Researcher: This site on a bacterial JAB domain-containing protein mixes exposed tryptophans, alanines and leucines with charged side chains, mostly on helices. How does a nanobody cover the greasy parts while accommodating the charges?

The target is: MNPREVCLLIGRGGEVLWSEASDSAVSLPDSRARWEALWRLRGEVEEIAHSHPLGPLAFSAEDETTMEALLLALGRPLRFSVVAPGGTLLRADGREALLAEEPPWVALLRAHSGMT

The starting nanobody is: ELQLVESGGGLVQAGGSLTVSCAASGRTSSILLMGWSRQAPGKERELVAGILSSGFTFYADSVKGRFTISRDNAKNTLYLQMNSLKPEDTAMYYCAAVLKSRPGALRSENLDYWGQGTQVTVSG

Modelled complex:
């Protein structure tokens, strides 16, 4: 499988509520389907994760815009994660941390993103 | 640099209609999302409607079917048409926007912008 960016909407307890894959390994284009799912699921979503199958393990400028739009739209705190081959970076409450222990959905995301 | 100015608020009877407007100036070509949020006294701010640069629109459940968001790109103006108004719609209505990050911009660059608000009061 060729590497591609994948987005997950994650609910309480780490449940994967929805997923979408891009055709690109380096970008996840803004998607009507993703925003429709986000809005439908807005009461359940606790975390939004996406992959950088080729790295870097960092939020891009495009990610910053998307995260701000999501926070404005939902009007409440959200967790954001970016997953790369070498780790998972979590942002919550304005703070970032590399995860020492990765939730089970990270492995699923890596597989769908073509990192494994 | 992006400026948002609301207008069109006022007093209206329950069941009535009102349109509020938001004029945008400055970096209007960089907008990813525009929307209307409202805040009533003692309540948390609530996004009631949004529109993406792609044209996709979305609405809070409490206003769906009664409110319509639209954008006139030629005038850089956002509208909220409010029909079948209820006393619980009484709030300060704020226009908001999120801009795309500029290439090379610092991570601390402000990406969200807010207007001063326009009061909508529904009596009834």

Modeller: Every structure and effect here is predicted, and none comes from measurement. Each round compares a replacement with the parent, the best design so far. Numbering is sequential along each chain, with no antibody scheme.

Researcher: The binder's Val98, in CDR3, rests against target Glu68, Ala69 and Leu72. Does V98E raise, lower or preserve binding?

Modeller: It lowers predicted binding sharply. No reliable bound arrangement emerges, probably because a carboxylate is costly to bury against nonpolar residues and beside Glu68.

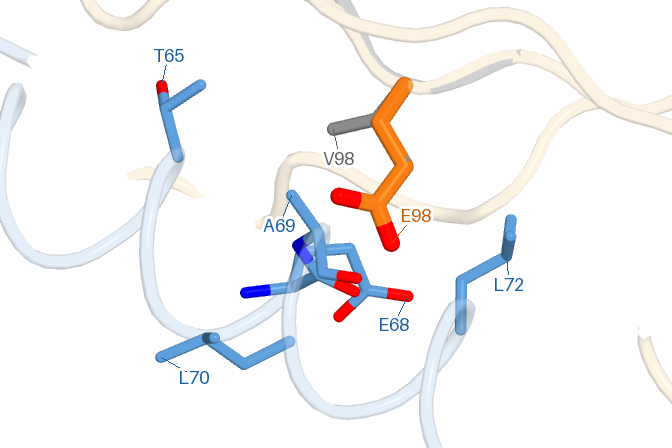
V98E laid onto the parent's pose, with the old side chain gray, the new one orange, and target residues including Glu68, Ala69 and Leu72 blue. Each close-up shows one of several predicted models, with close polar atoms joined by dashes; the text goes by what most predictions agree on, which may be fewer bonds.

Researcher: In CDR2, Phe58 lies against target Trp39 and Ala73. Does F58Y disrupt association?

Modeller: Yes, predicted association is severely disrupted, and the binder's placement becomes uncertain. Tyrosine adds only a hydroxyl, so this spot may lack either room or a hydrogen-bond partner for it.

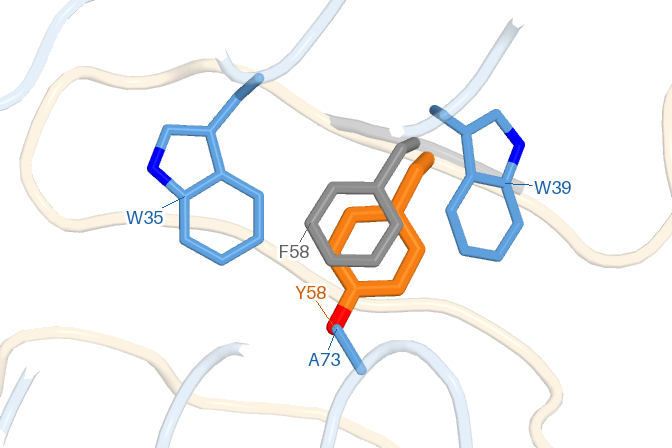
F58Y with target Trp35, Trp39 and Ala73.

Researcher: Leu52, also in CDR2, touches target Trp35. Would L52Y make a stronger or weaker binder?

Modeller: Much weaker, by prediction. There is no dependable complex to inspect, but a rigid phenol ring may not fit where leucine meets the tryptophan.

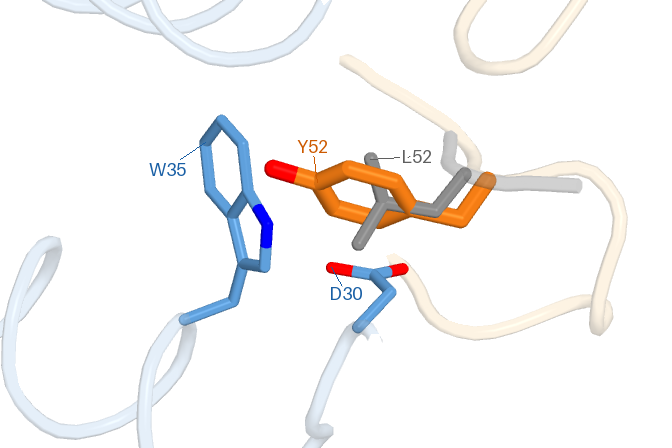
L52Y laid onto the parent's pose, with target Asp30 and Trp35.

Researcher: CDR3's Arg107 forms salt bridges with target Glu64 and Glu96, while close to target Arg91. Does R107Q raise, lower or preserve binding?

Modeller: It roughly preserves predicted binding, and the parent stays. Gln107 only grazes Glu64, while binder Ala96 gains contact with target Leu72. Losing the salt bridges may be offset by relief from Arg91's repulsion, or they may have contributed little.

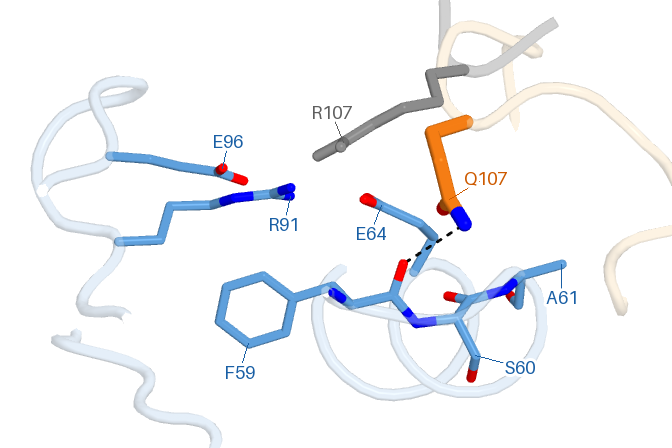
R107Q with target residues including Glu64, Arg91 and Glu96.

Researcher: Leu33 in CDR1 covers target Ala69 and Leu72. Does L33V disrupt association?

Modeller: Yes, the predicted loss is large, leaving no trustworthy docking. Valine is still hydrophobic, but it is shorter and branches nearer the backbone, so it probably cannot span the same gap.

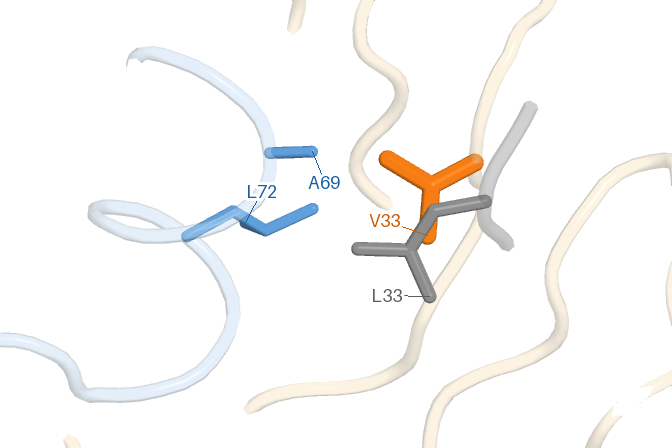
L33V with target Ala69 and Leu72.

Researcher: Back at binder Phe58, against target Trp39 and Ala73, would F58D be stronger or weaker?

Modeller: Far weaker in the prediction, with no settled placement. Aspartate removes the ring and brings charge to a nonpolar patch. Together with tyrosine's result, that suggests a need for a well-fitted, wholly nonpolar side chain.

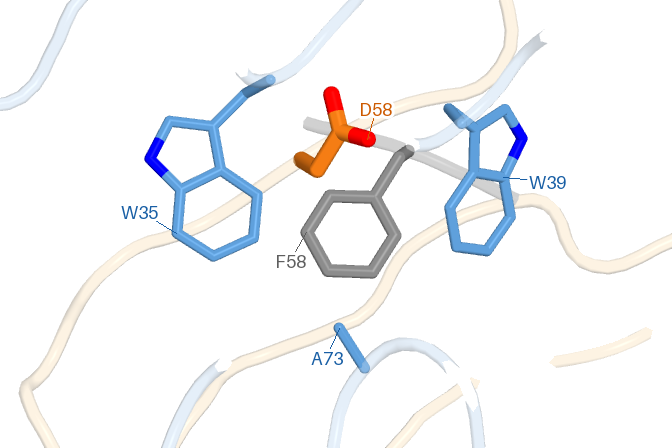
F58D with target Trp35, Trp39 and Ala73.

Researcher: CDR2's Phe56 nestles against target Arg32, Trp35 and Glu36. Does F56H raise, lower or preserve binding?

Modeller: It greatly lowers computed binding, and the complex is no longer well defined. Histidine is aromatic but smaller and more polar, so it probably covers the tryptophan and the neighbouring side-chain carbons less well.

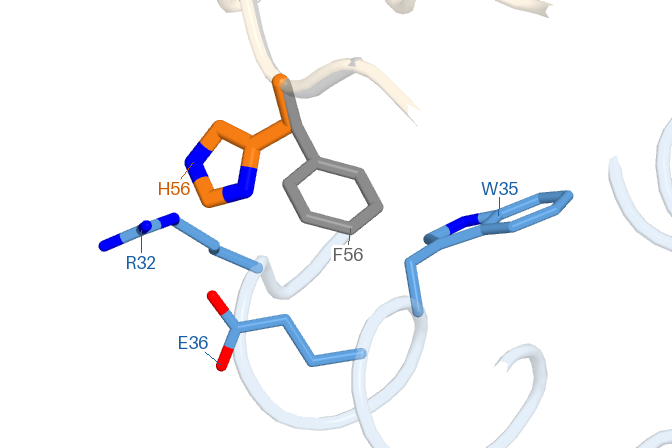
F56H laid onto the parent's pose, with target Arg32, Trp35 and Glu36.

Researcher: That same Phe56 has target Arg32 among its partners. Does F56D disrupt association?

Modeller: Yes, severely, in the prediction. No credible arrangement shows aspartate pairing with Arg32, and target Glu36 could repel it. Both replacements here point to broad hydrophobic coverage as the likely requirement.

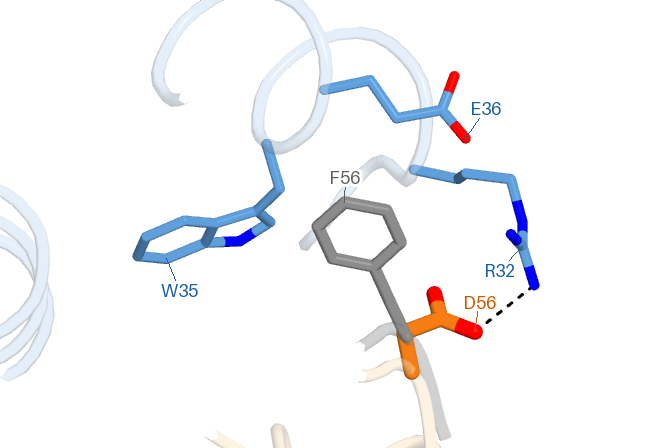
F56D with target Arg32, Trp35 and Glu36.

Researcher: Lys100 in CDR3 leans on target Thr65. Would you call K100L stronger or weaker?

Modeller: Weaker, as modelled. Leucine still touches Thr65, so the contacts do not explain the loss. Lysine's charge may help at a distance, near the target's glutamates.

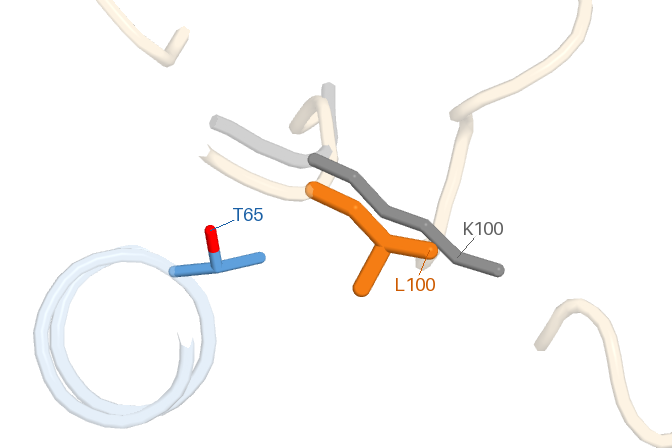
K100L with target Thr65.

Researcher: CDR3's Asp112 touches target Glu68, with their negative charges close together. Does D112R raise, lower or preserve binding?

Modeller: It raises predicted binding, and this variant becomes the parent. Arg112 forms a salt bridge with Glu68 and reaches target Leu72, which binder Ala96 now also touches. Turning repulsion into attraction probably helps, along with the added packing.

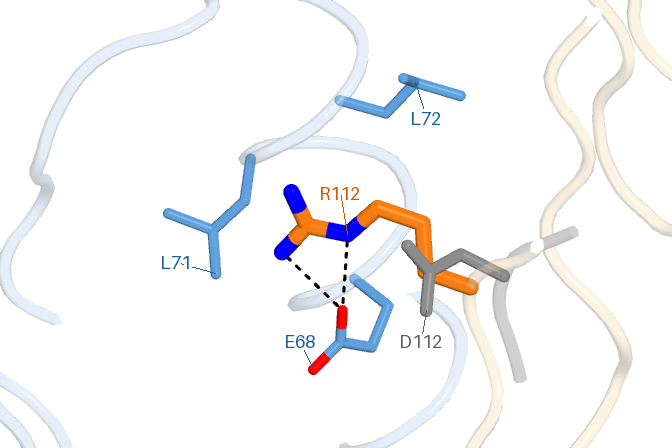
D112R with target Glu68, Leu71 and Leu72.

Researcher: In this parent, binder Leu33 still meets target Ala69 and Leu72. Does L33F disrupt association?

Modeller: Yes, predicted association weakens. Phe33 keeps Leu72 but loses Ala69. Since both a smaller and a larger hydrophobic residue fare worse, leucine's shape seems to matter.

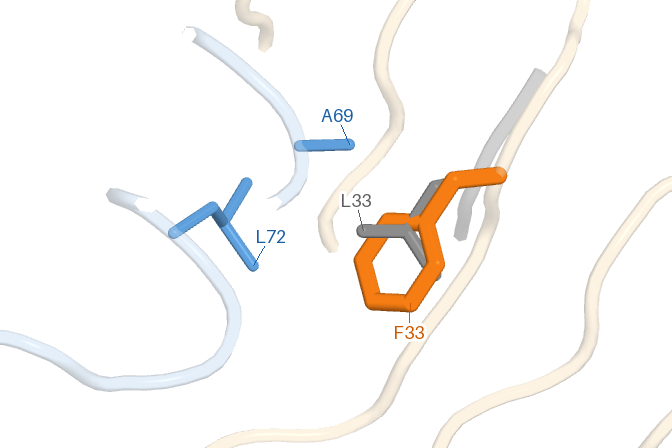
L33F with target Ala69 and Leu72.

Researcher: Ser101 in CDR3 touches target Ala61 and makes a backbone hydrogen bond to target Thr65. Would S101K be stronger or weaker?

Modeller: Stronger, by prediction, so it joins D112R in the parent. Lys101 keeps both interactions and also lies against target Glu64. Its reach probably helps, and its charge may suit the acidic surroundings, although no salt bridge appears.

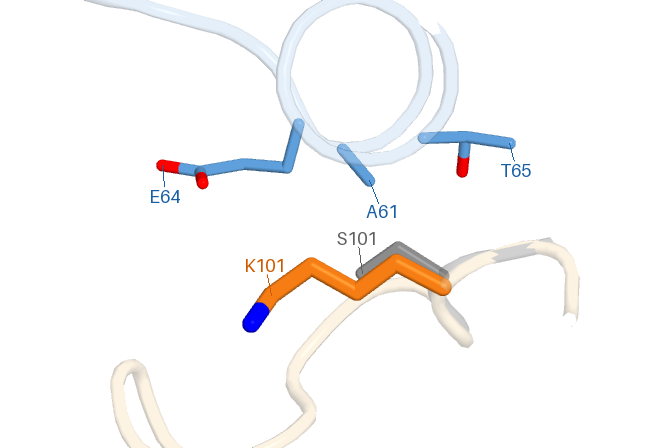
S101K with target Ala61, Glu64 and Thr65.

Researcher: With binder Lys101 now engaging target Ala61, Glu64 and Thr65, does K101N raise, lower or preserve binding?

Modeller: It lowers expected binding, so lysine stays. Asparagine retains Ala61 and the backbone bond but loses Glu64. Its contacts match serine's, supporting the idea that length or positive charge supplies the advantage.

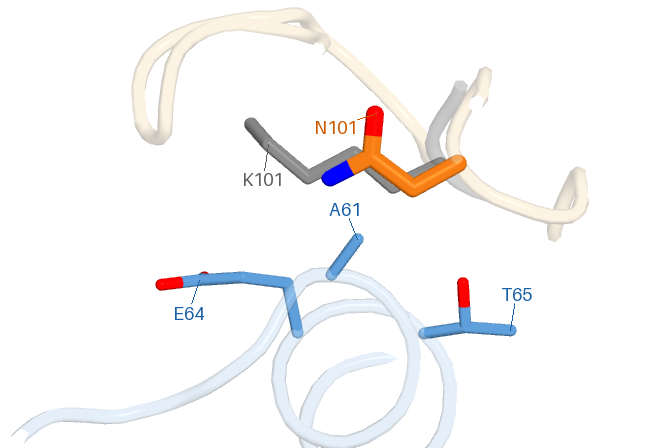
K101N with target Ala61, Glu64 and Thr65.

Researcher: Binder Val98 still sits against target Glu68, Ala69 and Leu72. Does V98R disrupt association?

Modeller: Yes, predicted association suffers heavily, and the binder cannot be placed reliably. With either charge faring badly here, the position probably needs a compact nonpolar side chain, despite the nearby glutamate.

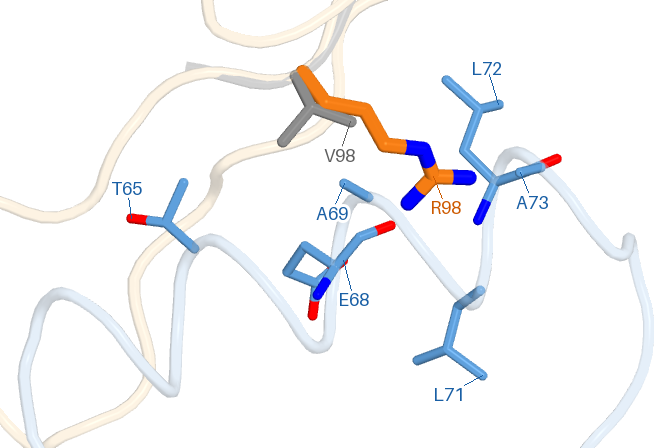
V98R laid onto the parent's pose, with target residues including Glu68, Ala69 and Leu72.

Researcher: CDR3's Leu111 lies along target Glu64 and Glu68. Would L111Y make a stronger or weaker binder?

Modeller: Much weaker, as computed. Tyr111 holds no consistent contact with the target. Leucine may fit against the glutamates' carbon chains in a way the longer, flat ring cannot.

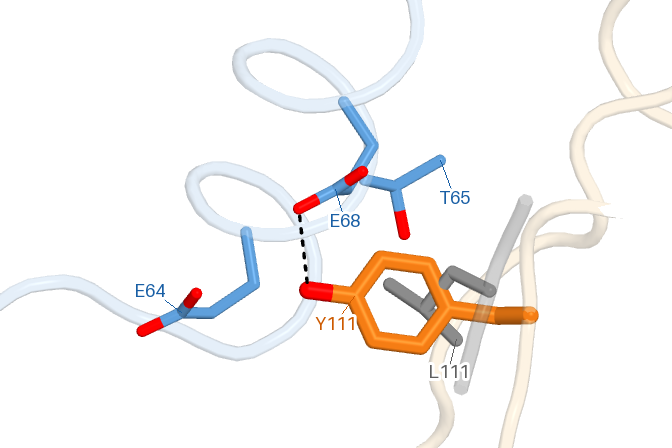
L111Y with target Glu64, Thr65 and Glu68.

Researcher: Leu32 in CDR1 touches target Thr65. Does L32Y raise, lower or preserve binding?

Modeller: It raises predicted binding and is carried into the parent. Tyr32 hydrogen-bonds to target Asp30 and Trp35 and rests against Asp30, Thr65 and Ala69. Binder Arg112 also gains packing against target Glu68. The ring probably fills available space while delivering its hydroxyl to polar partners.

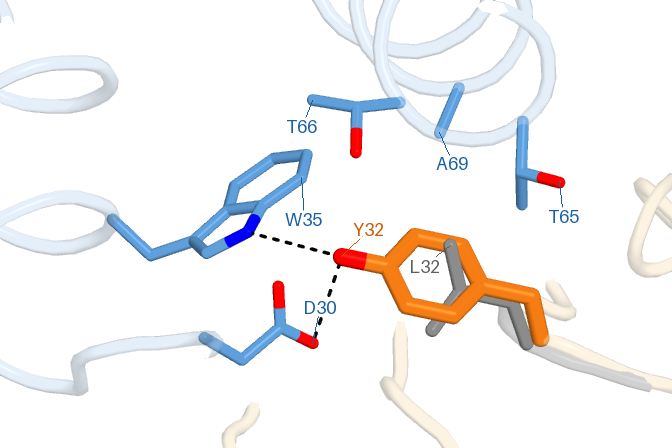
L32Y with target residues including Asp30, Trp35, Thr65 and Ala69.

Researcher: Binder Arg107 now touches target Glu96 and hydrogen-bonds to the backbone of target Gly94, still near Arg91. Does R107P disrupt association?

Modeller: No, predicted association is about the same, and the parent keeps arginine. Proline makes no lasting target contact. As with glutamine, this suggests that arginine's interactions bring little net benefit.

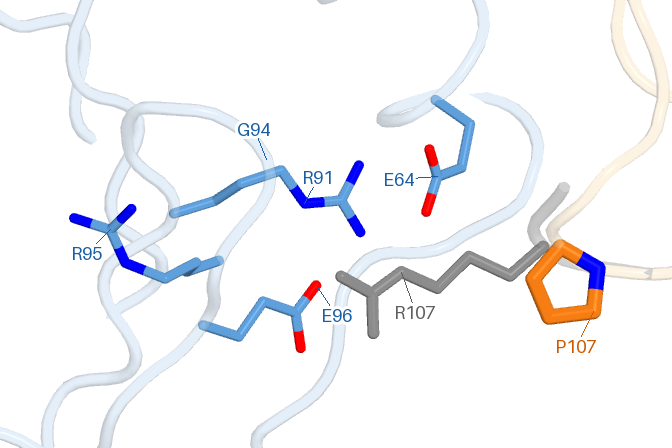
R107P with target residues including Arg91, Gly94 and Glu96.

Researcher: Binder Tyr32 hydrogen-bonds to target Asp30 and Trp35 and covers Thr65 and Ala69. Would Y32G be stronger or weaker?

Modeller: Far weaker, by prediction. Gly32 has no persistent hold on the target, and binder Leu33 loses target Leu72. Removing the side chain may also loosen CDR1, spreading the damage to its neighbour.

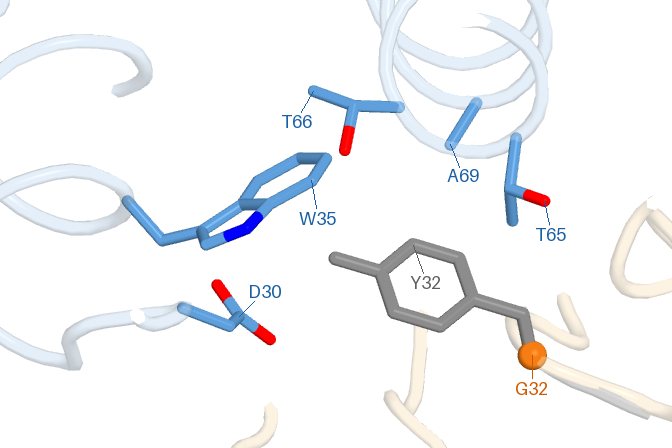
Y32G with target residues including Asp30, Trp35, Thr65 and Ala69.

Researcher: Which design ranks best overall?

Modeller: The one carrying L32Y+S101K+D112R. It ranks far above the start in predicted binding, with a confidently modelled interface.

Its sequence is: ELQLVESGGGLVQAGGSLTVSCAASGRTSSIYLMGWSRQAPGKERELVAGILSSGFTFYADSVKGRFTISRDNAKNTLYLQMNSLKPEDTAMYYCAAVLKKRPGALRSENLRYWGQGTQVTVSG

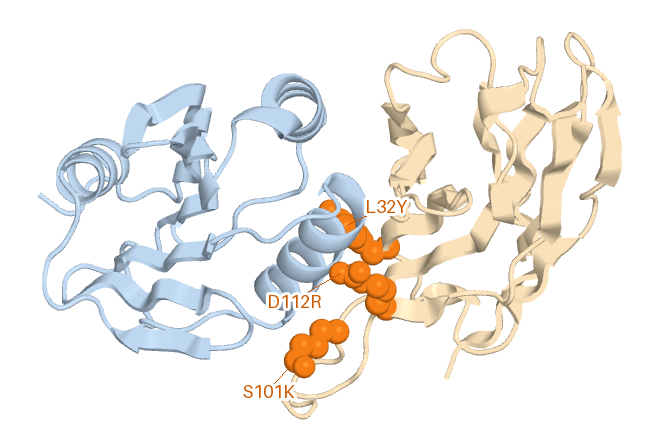
The whole final complex, with the target pale blue, the binder pale orange and the side chains of L32Y+S101K+D112R as orange spheres.

Researcher: What does this target want from a binder?

Modeller: The predictions favor a closely fitted hydrophobic core. The binder's Leu52, Phe56 and Phe58 cover the patch around target Trp35 and Trp39, while its Leu33 and Val98 meet target Ala69 and Leu72. Leucine is also favored over tyrosine at binder position 111, beside target Glu68.

Around that core, they favor polar groups with suitable partners: binder Tyr32 reaching target Asp30 and Trp35, and long, positive side chains at binder positions 100, 101 and 112, along the helix bearing target Glu64 and Glu68. Binder position 107 tolerates both glutamine and proline, so a visible salt bridge or hydrogen bond need not be important.

They argue against acidic residues facing target Glu68, charge or extra polarity at binder positions 56, 58 and 98, and stripping the side chain from position 32. Resizing the core residues is also disfavored, even when the replacement looks conservative.